# Designing a minibinder against a histidine phosphatase family protein from Actinomycetota

The target is a histidine phosphatase family protein from Actinomycetota.

Target sequence: MVRLRLVRHGETADHAARRFLGWRDVPLSAEGRLHARALRERLADGDYAGVWSSDLRRAVETARLARGEPRRDPRLRELDFGELEGRRWEELDARTQAALAAFDGFAAPGGETTEAFRARVVAFFDELAPGDHLVFTHGGVIRLVTRRCTGEDVYVPPCGIVDVVWGGGTTRTSGPSPR

Starting binder: DAEERLREFLELASEKAPPRLKELFESLKEVLDEDDPEKRRKAAERFVERLAKIIGLKKAVADRIEEALSNDPNYKDRKEEFVNSLGPELFGFS

Co-folded model of the target and the binder:
Amino acid sequence: MVRLRLVRHGETADHAARRFLGWRDVPLSAEGRLHARALRERLADGDYAGVWSSDLRRAVETARLARGEPRRDPRLRELDFGELEGRRWEELDARTQAALAAFDGFAAPGGETTEAFRARVVAFFDELAPGDHLVFTHGGVIRLVTRRCTGEDVYVPPCGIVDVVWGGGTTRTSGPSPR
Amino acid sequence: DAEERLREFLELASEKAPPRLKELFESLKEVLDEDDPEKRRKAAERFVERLAKIIGLKKAVADRIEEALSNDPNYKDRKEEFVNSLGPELFGFS
Repeated sequence: MVRLRLVRHGETADHAARRFLGWRDVPLSAEGRLHARALRERLADGDYAGVWSSDLRRAVETARLARGEPRRDPRLRELDFGELEGRRWEELDARTQAALAAFDGFAAPGGETTEAFRARVVAFFDELAPGDHLVFTHGGVIRLVTRRCTGEDVYVPPCGIVDVVWGGGTTRTSGPSPR
Repeated sequence: DAEERLREFLELASEKAPPRLKELFESLKEVLDEDDPEKRRKAAERFVERLAKIIGLKKAVADRIEEALSNDPNYKDRKEEFVNSLGPELFGFS
């Protein structure tokens, strides 16, 4: 049985500007680093078969501050937005917005399709040995994995935590939730 | 013009979005279409409740959003700006 603890990376400066990042390799903001350090206590007691991260700086930095040096894998990156990187939501036409909301049938010019994104993310998780895995990643990956495992997309704030069983059932949402 | 784009998005997204997002977008349409202040307040409460379940909102933030959607005489412009600022958050693209 593969149990996943998925962590969305902390805030970046571009988060406040509300621009798509994709594969742009920006660091955490000061606030993002503060929130990532605050995860340390919550993650201290975990006994993980693996601690993994996207290889993008914001995810790696979150992992280092929250737990320690992760094993990096580029298959855990956010969707590659290609030419849409740096744009704001309101700059997209309605059809593009709707495809992103559905998170299916989307293709970014110069980036990747939702099909290619799904394939690389699924391949990573399918390769995991049995046990509990801590994974520092991005909102799109968390959305994909939770949809696949439970039938519902889960959206967490930066540094938010979601627990799921890979290939099945139980979702627990925890972390710095503004609830 | 910005409102036309928002309404087009809501129509397209309501057809294709996952169930909880579909319900969210339908409740936002109810707020946009309601001219009666008391009914609009009720619709805004439903929208904020659904949004909070999706992305988790602190009570103070939820109360500010509900007030802006129901009571601001310029709510049309602020509402569209608010929804547009949520795109990256709702869809996990940071």

Every structure and every effect on binding described here was computed; none was measured in the laboratory.

## 1. Phe25→Asp

The first mutant carried a single edit to the template, meaning the best design so far, which here was the starting binder. Phe25→Asp, in helix 2, was predicted to weaken binding strongly, so the template stayed as it was. Phe25 had rested against the target's Ala101, a small hydrophobic residue. No reliable placement emerged for the mutant, so its new contacts are unknown. The likely problem is that Asp put a negative charge where an aromatic ring had met a nonpolar surface.

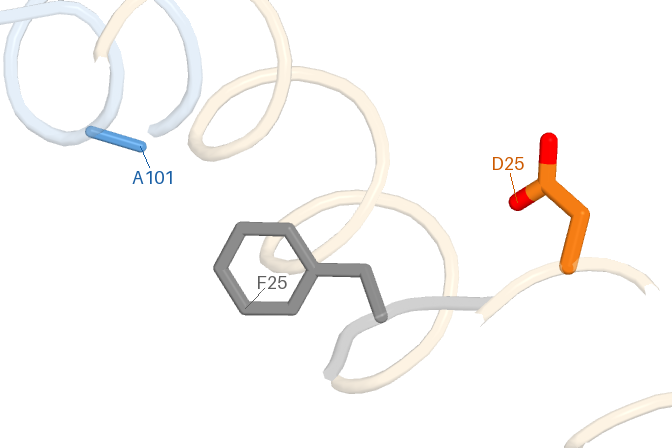
Close-up of the binder edit Phe25→Asp laid onto the earlier design's pose, with the old side chain in gray, the new one in orange and the target's Ala101 in blue. Only one of the repeated predictions is pictured each time, with dashes for its possible hydrogen bonds; a bond that most other predictions lack is treated as absent in the text.

## 2. Glu66→Asp + Asp77→Glu

This pair of edits, in helices 4 and 5, was predicted to be strongly deleterious, and the template was kept. Both edits preserved the negative charge and changed only side-chain length, by one carbon each. Neither Glu66 nor Asp77 had a steady contact with the target beforehand, and the mutant's pose was too uncertain to interpret. The contacts therefore offer no explanation for so large a drop.

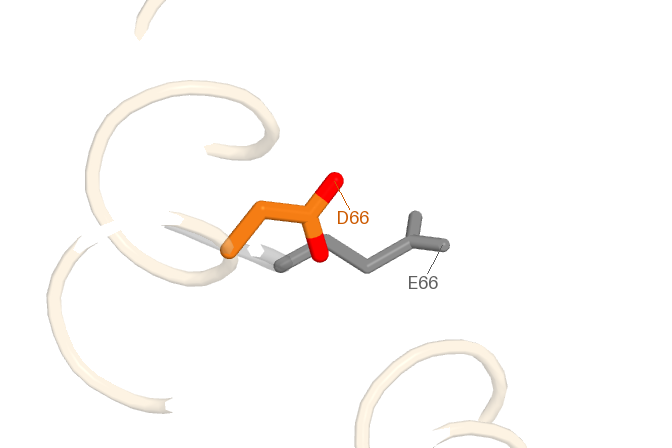
Close-up of the binder edit Glu66→Asp, with no target residue near enough to be drawn.

## 3. Leu12→Phe + Ala13→Asp + Leu90→Gln + Phe91→Leu

With these four edits the modelled interaction became much weaker, and the template did not change. In helix 1, Leu12 had packed against the target's Ala94, Arg95 and Ala98, while Ala13 sat at the margin of Ala98 and Ala101. In helix 5, Leu90 lay near Tyr155, and Phe91 packed on Trp89 and Ala101. The mutant had no dependable pose. Asp13 and Gln90 probably hurt by bringing polar groups to largely nonpolar contacts, but the four effects cannot be separated.

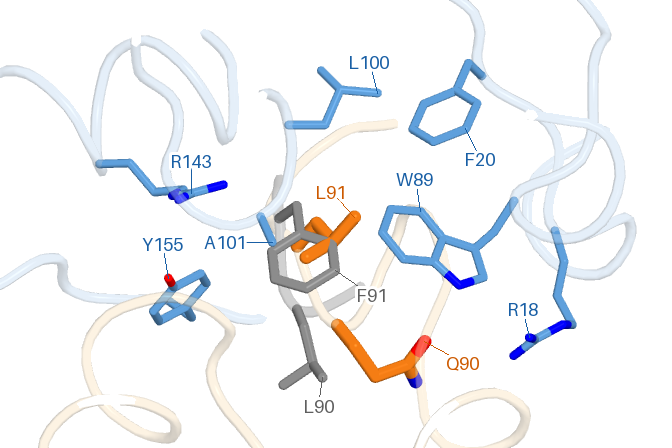
Close-up of the binder edits Phe91→Leu and Leu90→Gln, with the target's Arg18, Phe20, Trp89, Leu100, Ala101, Arg143 and Tyr155.

## 4. Lys53→Tyr + Leu86→Trp

The double mutant ranked lower in the predictions, and the template was retained. Lys53 in helix 3 and Leu86 in helix 5 had both lacked steady target contacts, and each was replaced by a large aromatic residue. Because the mutant's position on the target was unclear, nothing shows whether the new rings touched it. The old contacts do not account for the loss either.

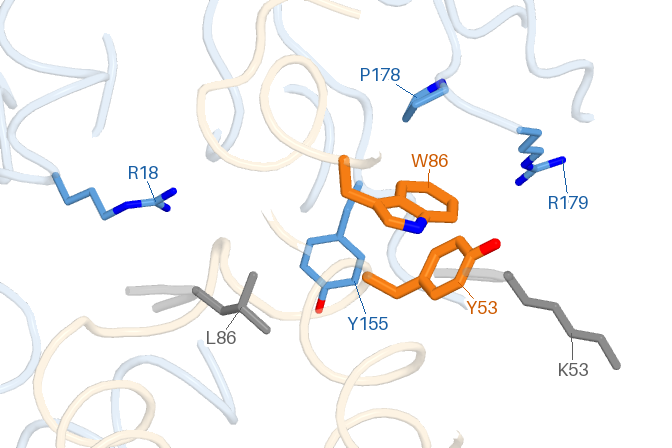
Close-up of the binder edits Lys53→Tyr and Leu86→Trp laid onto the earlier design's pose, with the target's Arg18, Tyr155, Pro178 and Arg179.

## 5. Ala17→Met + Pro18→Leu

Edited together, these two neighbors in the loop after helix 1 were predicted to weaken binding by a large margin, so neither was carried forward. Ala17 had only grazed the target's Ala102. Pro18 had made slight contact with Ala101, Ala102, Arg147 and Asp153. The mutant's own contacts could not be read with confidence. One plausible reason is crowding, since Met is much larger than Ala.

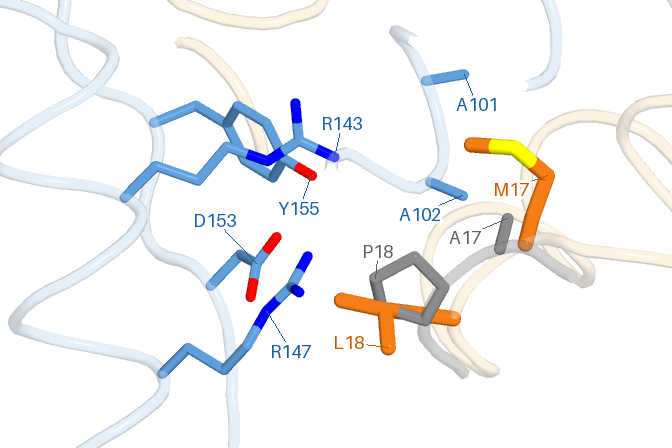
Close-up of the binder edits Pro18→Leu and Ala17→Met, with the target's Ala101, Ala102, Arg143, Arg147, Asp153 and Tyr155.

## 6. Gly87→Ala

This single edit in helix 5 was predicted to strengthen binding, and the mutant became the new template. Gly87 had lain at the edge of the target's Trp89; Ala87 packed against it. The added methyl group probably helped by giving the indole ring a nonpolar partner. Other contacts shifted too. Gly56, Leu57 and Val61 of the binder all gained contacts with Arg179, while Arg20 lost its salt bridge with Glu152 and the backbone of Ser94 lost its hydrogen bond to Arg58.

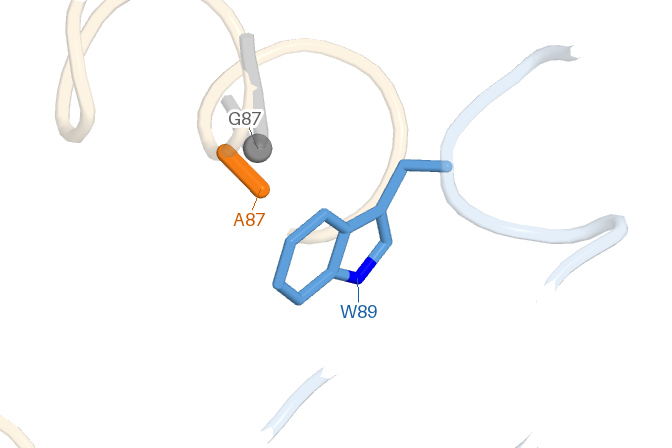
Close-up of the binder edit Gly87→Ala beside the target's Trp89.

## 7. Arg5→Gln + Lys58→Leu

The modelled interaction got far weaker with this pair, leaving the Ala87 design as the template. Arg5, in helix 1, had used its side chain to hydrogen-bond to the backbone of the target's Glu90. Lys58, in a loop, had packed on Pro178 and formed a backbone-to-backbone hydrogen bond with Arg179. No trustworthy pose was available for the mutant. Losing the positive charge of Arg5 close to acidic Glu90 may have contributed, though Lys58→Leu could also be responsible.

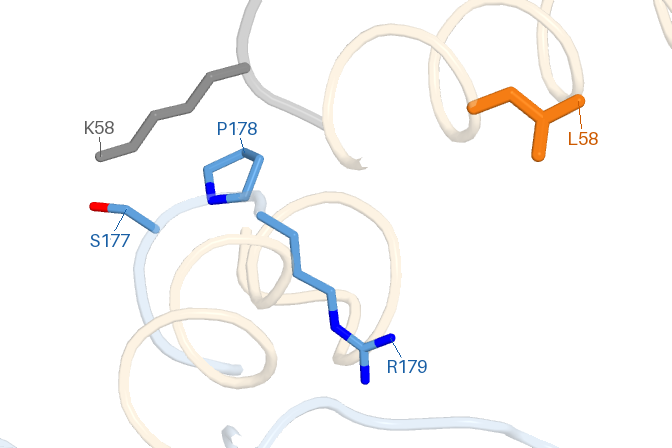
Close-up of the binder edit Lys58→Leu laid onto the earlier design's pose, with the target's Ser177, Pro178 and Arg179.

## 8. Leu90→Phe + Phe93→Tyr

Together these edits were predicted to be deleterious, and the template held its place. Leu90 had sat at the fringe of the target's Tyr155. Phe93, in the loop at the binder's C-terminal end, had packed among Phe20, Phe81, Leu100 and Phe103. The mutant's pose was unresolved. Tyr93 may have been less at home because its hydroxyl brings polarity to a greasy cluster, but the larger ring at position 90 is an equally possible cause.

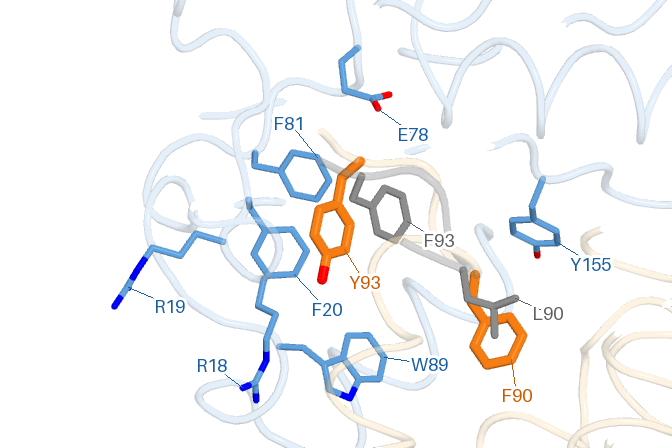
Close-up of the binder edits Phe93→Tyr and Leu90→Phe, with the target's Arg18, Arg19, Phe20, Glu78, Phe81, Trp89 and Tyr155.

## 9. Pro88→Ile + Ser94→Arg

This mutant ranked higher in the predictions and replaced the template. Pro88, in helix 5, had packed on the target's Arg18 and Trp89; Ile88 kept both and added Arg19. At position 94, Ser had made only marginal contacts. Arg94 made backbone hydrogen bonds to Arg8 and His9, and its side chain hydrogen-bonded to the backbone of His15. That longer, hydrogen-bonding side chain probably helped, although the share of each edit is unknown. Phe93 also gained contacts with Glu78 and Gly140, while the binder's contacts with Pro178 and Arg179 were lost.

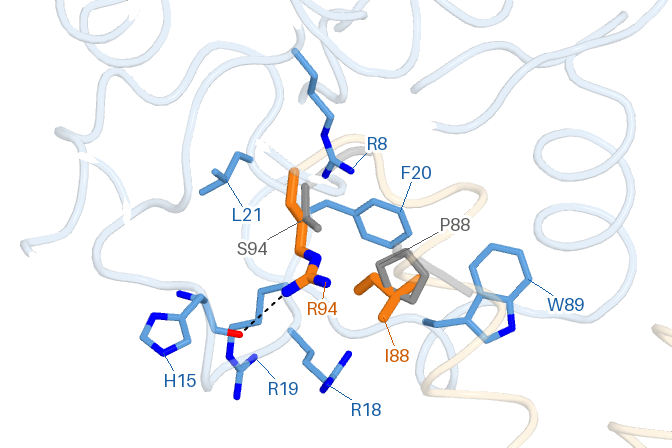
Close-up of the binder edits Ser94→Arg and Pro88→Ile, with the target's Arg8, His15, Arg18, Arg19, Phe20, Leu21 and Trp89.

## 10. Ala17→Val + Asn84→Phe

The pair was predicted to be strongly deleterious, and the template remained in place. Locally, little looked wrong. Val17 packed on the target's Ala101 and Ala102, where Ala17 had barely reached Ala102, and Phe84 kept the contacts of Asn84 with Trp89 and Glu90. Farther away, Phe93 gave up Glu78, Gly140 and Arg143 while gaining Phe20 and Leu100. That rearrangement may have contributed, but the contacts do not clearly explain the size of the loss.

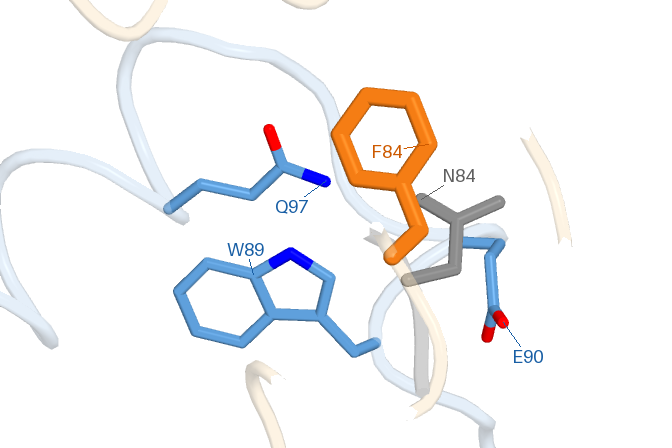
Close-up of the binder edit Asn84→Phe, with the target's Trp89, Glu90 and Gln97.

## 11. Lys16→Arg + Ile55→Met

This mutant was predicted to bind more strongly, and both edits entered the template. Lys16, in helix 1, had hardly met the target's Ala102. Arg16 packed on Ala99, and its side chain hydrogen-bonded to the backbone of Asp104. In helix 3, Met55 kept the packing of Ile55 on Tyr155. Ile88 lost its contact with Trp89. The gain may reflect the greater hydrogen-bonding capacity of Arg, but the edits were not tested apart.

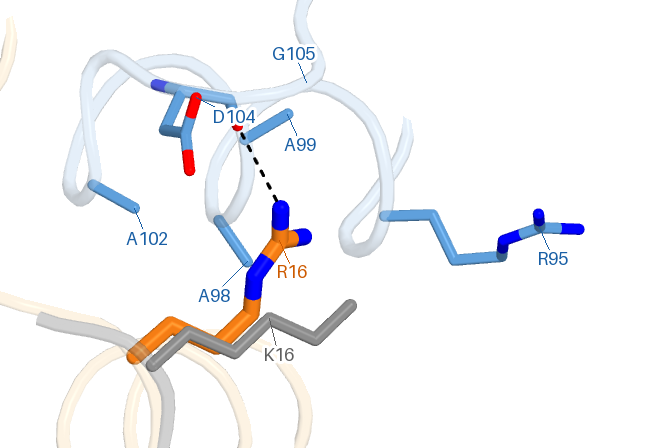
Close-up of the binder edit Lys16→Arg, with the target's Arg95, Ala98, Ala99, Ala102, Asp104 and Gly105.

## 12. Phe93→Ile

Made alone, this edit was predicted to weaken binding, and Phe93 was retained in the template. Phe93 had packed on the target's Glu78, Phe81, Phe103, Gly139, Gly140 and Arg143. Ile93 packed only on Phe20. The smaller side chain, without an aromatic ring, probably filled the site less well. Nearby, Arg94 lost its backbone hydrogen bond to the target's Arg8, and the two like charges came close together.

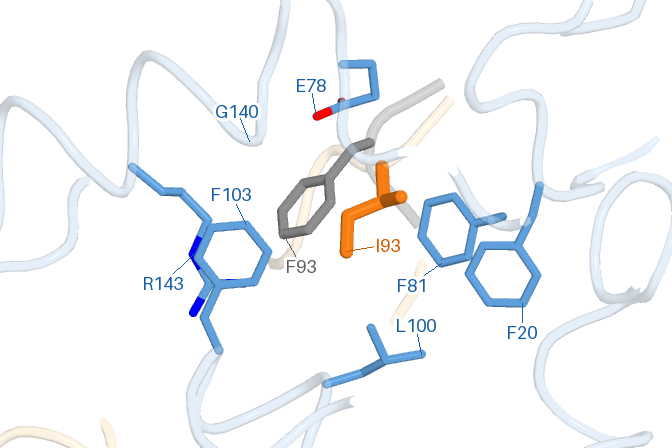
Close-up of the binder edit Phe93→Ile, with the target's Phe20, Glu78, Phe81, Leu100, Phe103, Gly140 and Arg143.

## 13. Pro19→Gly + Leu21→Tyr + Asp33→Glu + Phe91→Leu

The modelled interaction grew much stronger with this set, and all four edits were carried forward. Positions 19 and 33 had no steady target contact before or after. Tyr21, in helix 2, stayed on the margin of the target's Arg143 and Asp153 and came near Tyr155, while losing Ala101. Leu91 kept Trp89 and Ala101 but gave up Arg143. Tyr21 may suit its mixed, partly charged surroundings better than Leu did, yet no single edit can claim the gain. Phe91→Leu had also appeared in the third mutant, with different partners and the opposite result.

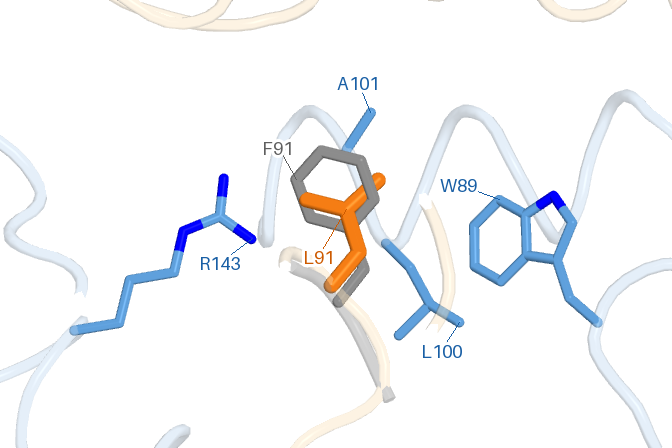
Close-up of the binder edit Phe91→Leu, with the target's Trp89, Leu100, Ala101 and Arg143.

## 14. Lys58→Pro + Lys79→Met

These edits were together predicted to be beneficial, and the mutant became the template. Neither position, one in a loop and the other in helix 5, had a steady target contact before or after the change. Elsewhere, Phe9 gained Ala94, Arg16 gained Ala99 and Phe25 gained Ala101, whereas Leu12 lost Ala94, Arg16 lost Ala98 and Asn84 lost Trp89. Such a mixed exchange does not explain the improvement.

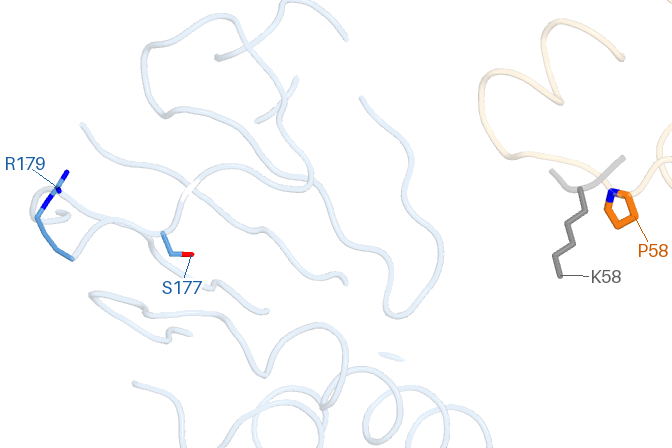
Close-up of the binder edit Lys58→Pro, with the target's Ser177 and Arg179.

## 15. Arg5→Leu

This lone edit was predicted to weaken binding strongly, so Arg5 stayed in the template. Arg5 had packed on the target's Ala94, and Leu5 only brushed it. Phe9 also lost Ala94, and Arg16 lost Ala102. As with Gln at this position, the edit removed a positive charge near acidic Glu90, which is a plausible reason for the drop.

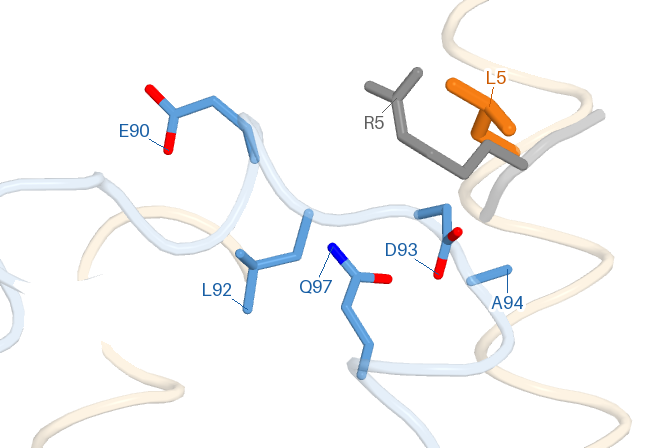
Close-up of the binder edit Arg5→Leu, with the target's Glu90, Leu92, Asp93, Ala94 and Gln97.

## 16. Arg20→Lys + Ile88→Tyr

The pair ranked far lower in the predictions, and the template was unchanged. Lys20 kept the positive charge and the slight contact with the target's Glu152. Tyr88 gained side-chain hydrogen bonds to the backbone of Arg18 and Trp89, but lost the packing of Ile88 on Phe20. Arg94 again lost its backbone hydrogen bond to Arg8 and ended up close to that like charge. This repulsion may have outweighed the new hydrogen bonds.

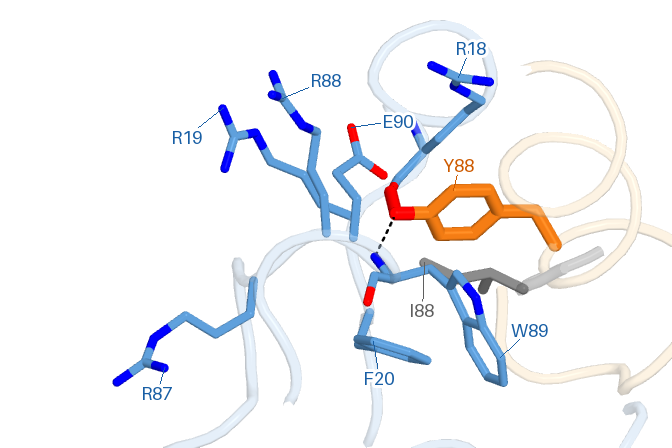
Close-up of the binder edit Ile88→Tyr, with the target's Arg18, Arg19, Phe20, Arg87, Arg88, Trp89 and Glu90.

## 17. Glu8→Ser + Ile54→Arg + Val83→Ala + Ile88→Leu

These four edits were predicted to be strongly deleterious in combination, and none was kept. Ser8 barely met the target's Ala94, on which Glu8 had packed. Arg54 lost the contact of Ile54 with Tyr155, and Ala83 lost a marginal one with Trp89. Leu88 held Trp89 and picked up Arg18, but let go of Arg19, Phe20 and Arg88. Asn84 gained a hydrogen bond to Trp89, which evidently did not compensate. Shorter side chains at positions 8 and 83 probably reduced contact, though the blame cannot be divided.

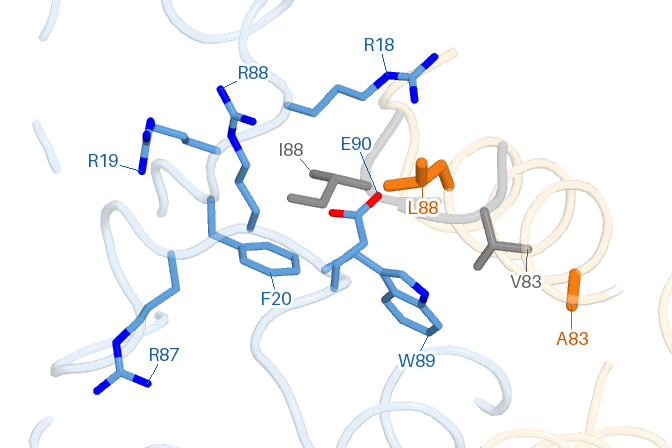
Close-up of the binder edits Ile88→Leu and Val83→Ala, with the target's Arg18, Arg19, Phe20, Arg87, Arg88, Trp89 and Glu90.

## The best design

The fourteenth mutant, with Lys58→Pro and Lys79→Met, remained the best of the series, and its predicted binding was far stronger than that of the starting binder.

Final binder: DAEERLREFLELASERAPGRYKELFESLKEVLEEDDPEKRRKAAERFVERLAKIMGLPKAVADRIEEALSNDPNYKDRMEEFVNSLAIELLGFR

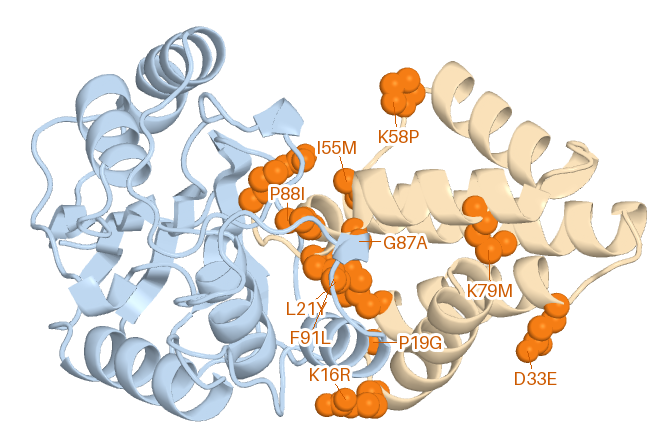
The whole final complex, with the target in pale blue, the binder in pale orange and the side chains that differ from the start as orange spheres.

## What this target wants from a binder

The predictions favored a largely nonpolar helical face with a few well-placed polar groups. On helix 1, Phe9 and Leu12 packed along the target's Ala94 to Ala101 stretch. Arg5 deserves protection: Leu alone was costly there, and Gln fell in a losing pair. Arg16 could reach the backbone of Asp104, though its benefit was seen only alongside Met55. Phe25 should stay hydrophobic, since Asp alone was strongly unfavorable.

Around the target's Trp89, Ala87 was the clearest gain, having been tested by itself. Ile88 looked like a good fit beside it; Tyr and Leu both appeared in losing mutants, but never alone. Leu91 worked in the final design, though its own contribution is uncertain. On helix 3, Ile54 and Met55 offered Tyr155 nonpolar contact.

At the C-terminal end, Phe93 suited the pocket lined by Phe20, Phe81, Leu100 and Phe103. Ile was worse there on its own, and Tyr was worse in a pair. Arg94 was favorable together with Ile88 when its backbone bonded to Arg8 and its side chain to the backbone of His15; losing the Arg8 bond accompanied two weaker mutants.

The predictions advise against charge in the nonpolar contacts and against casual enlargement of Ala17, where Met and Val both featured in losing pairs. They also counsel caution away from the interface: edits with no target contact sometimes accompanied large changes that the contacts could not explain.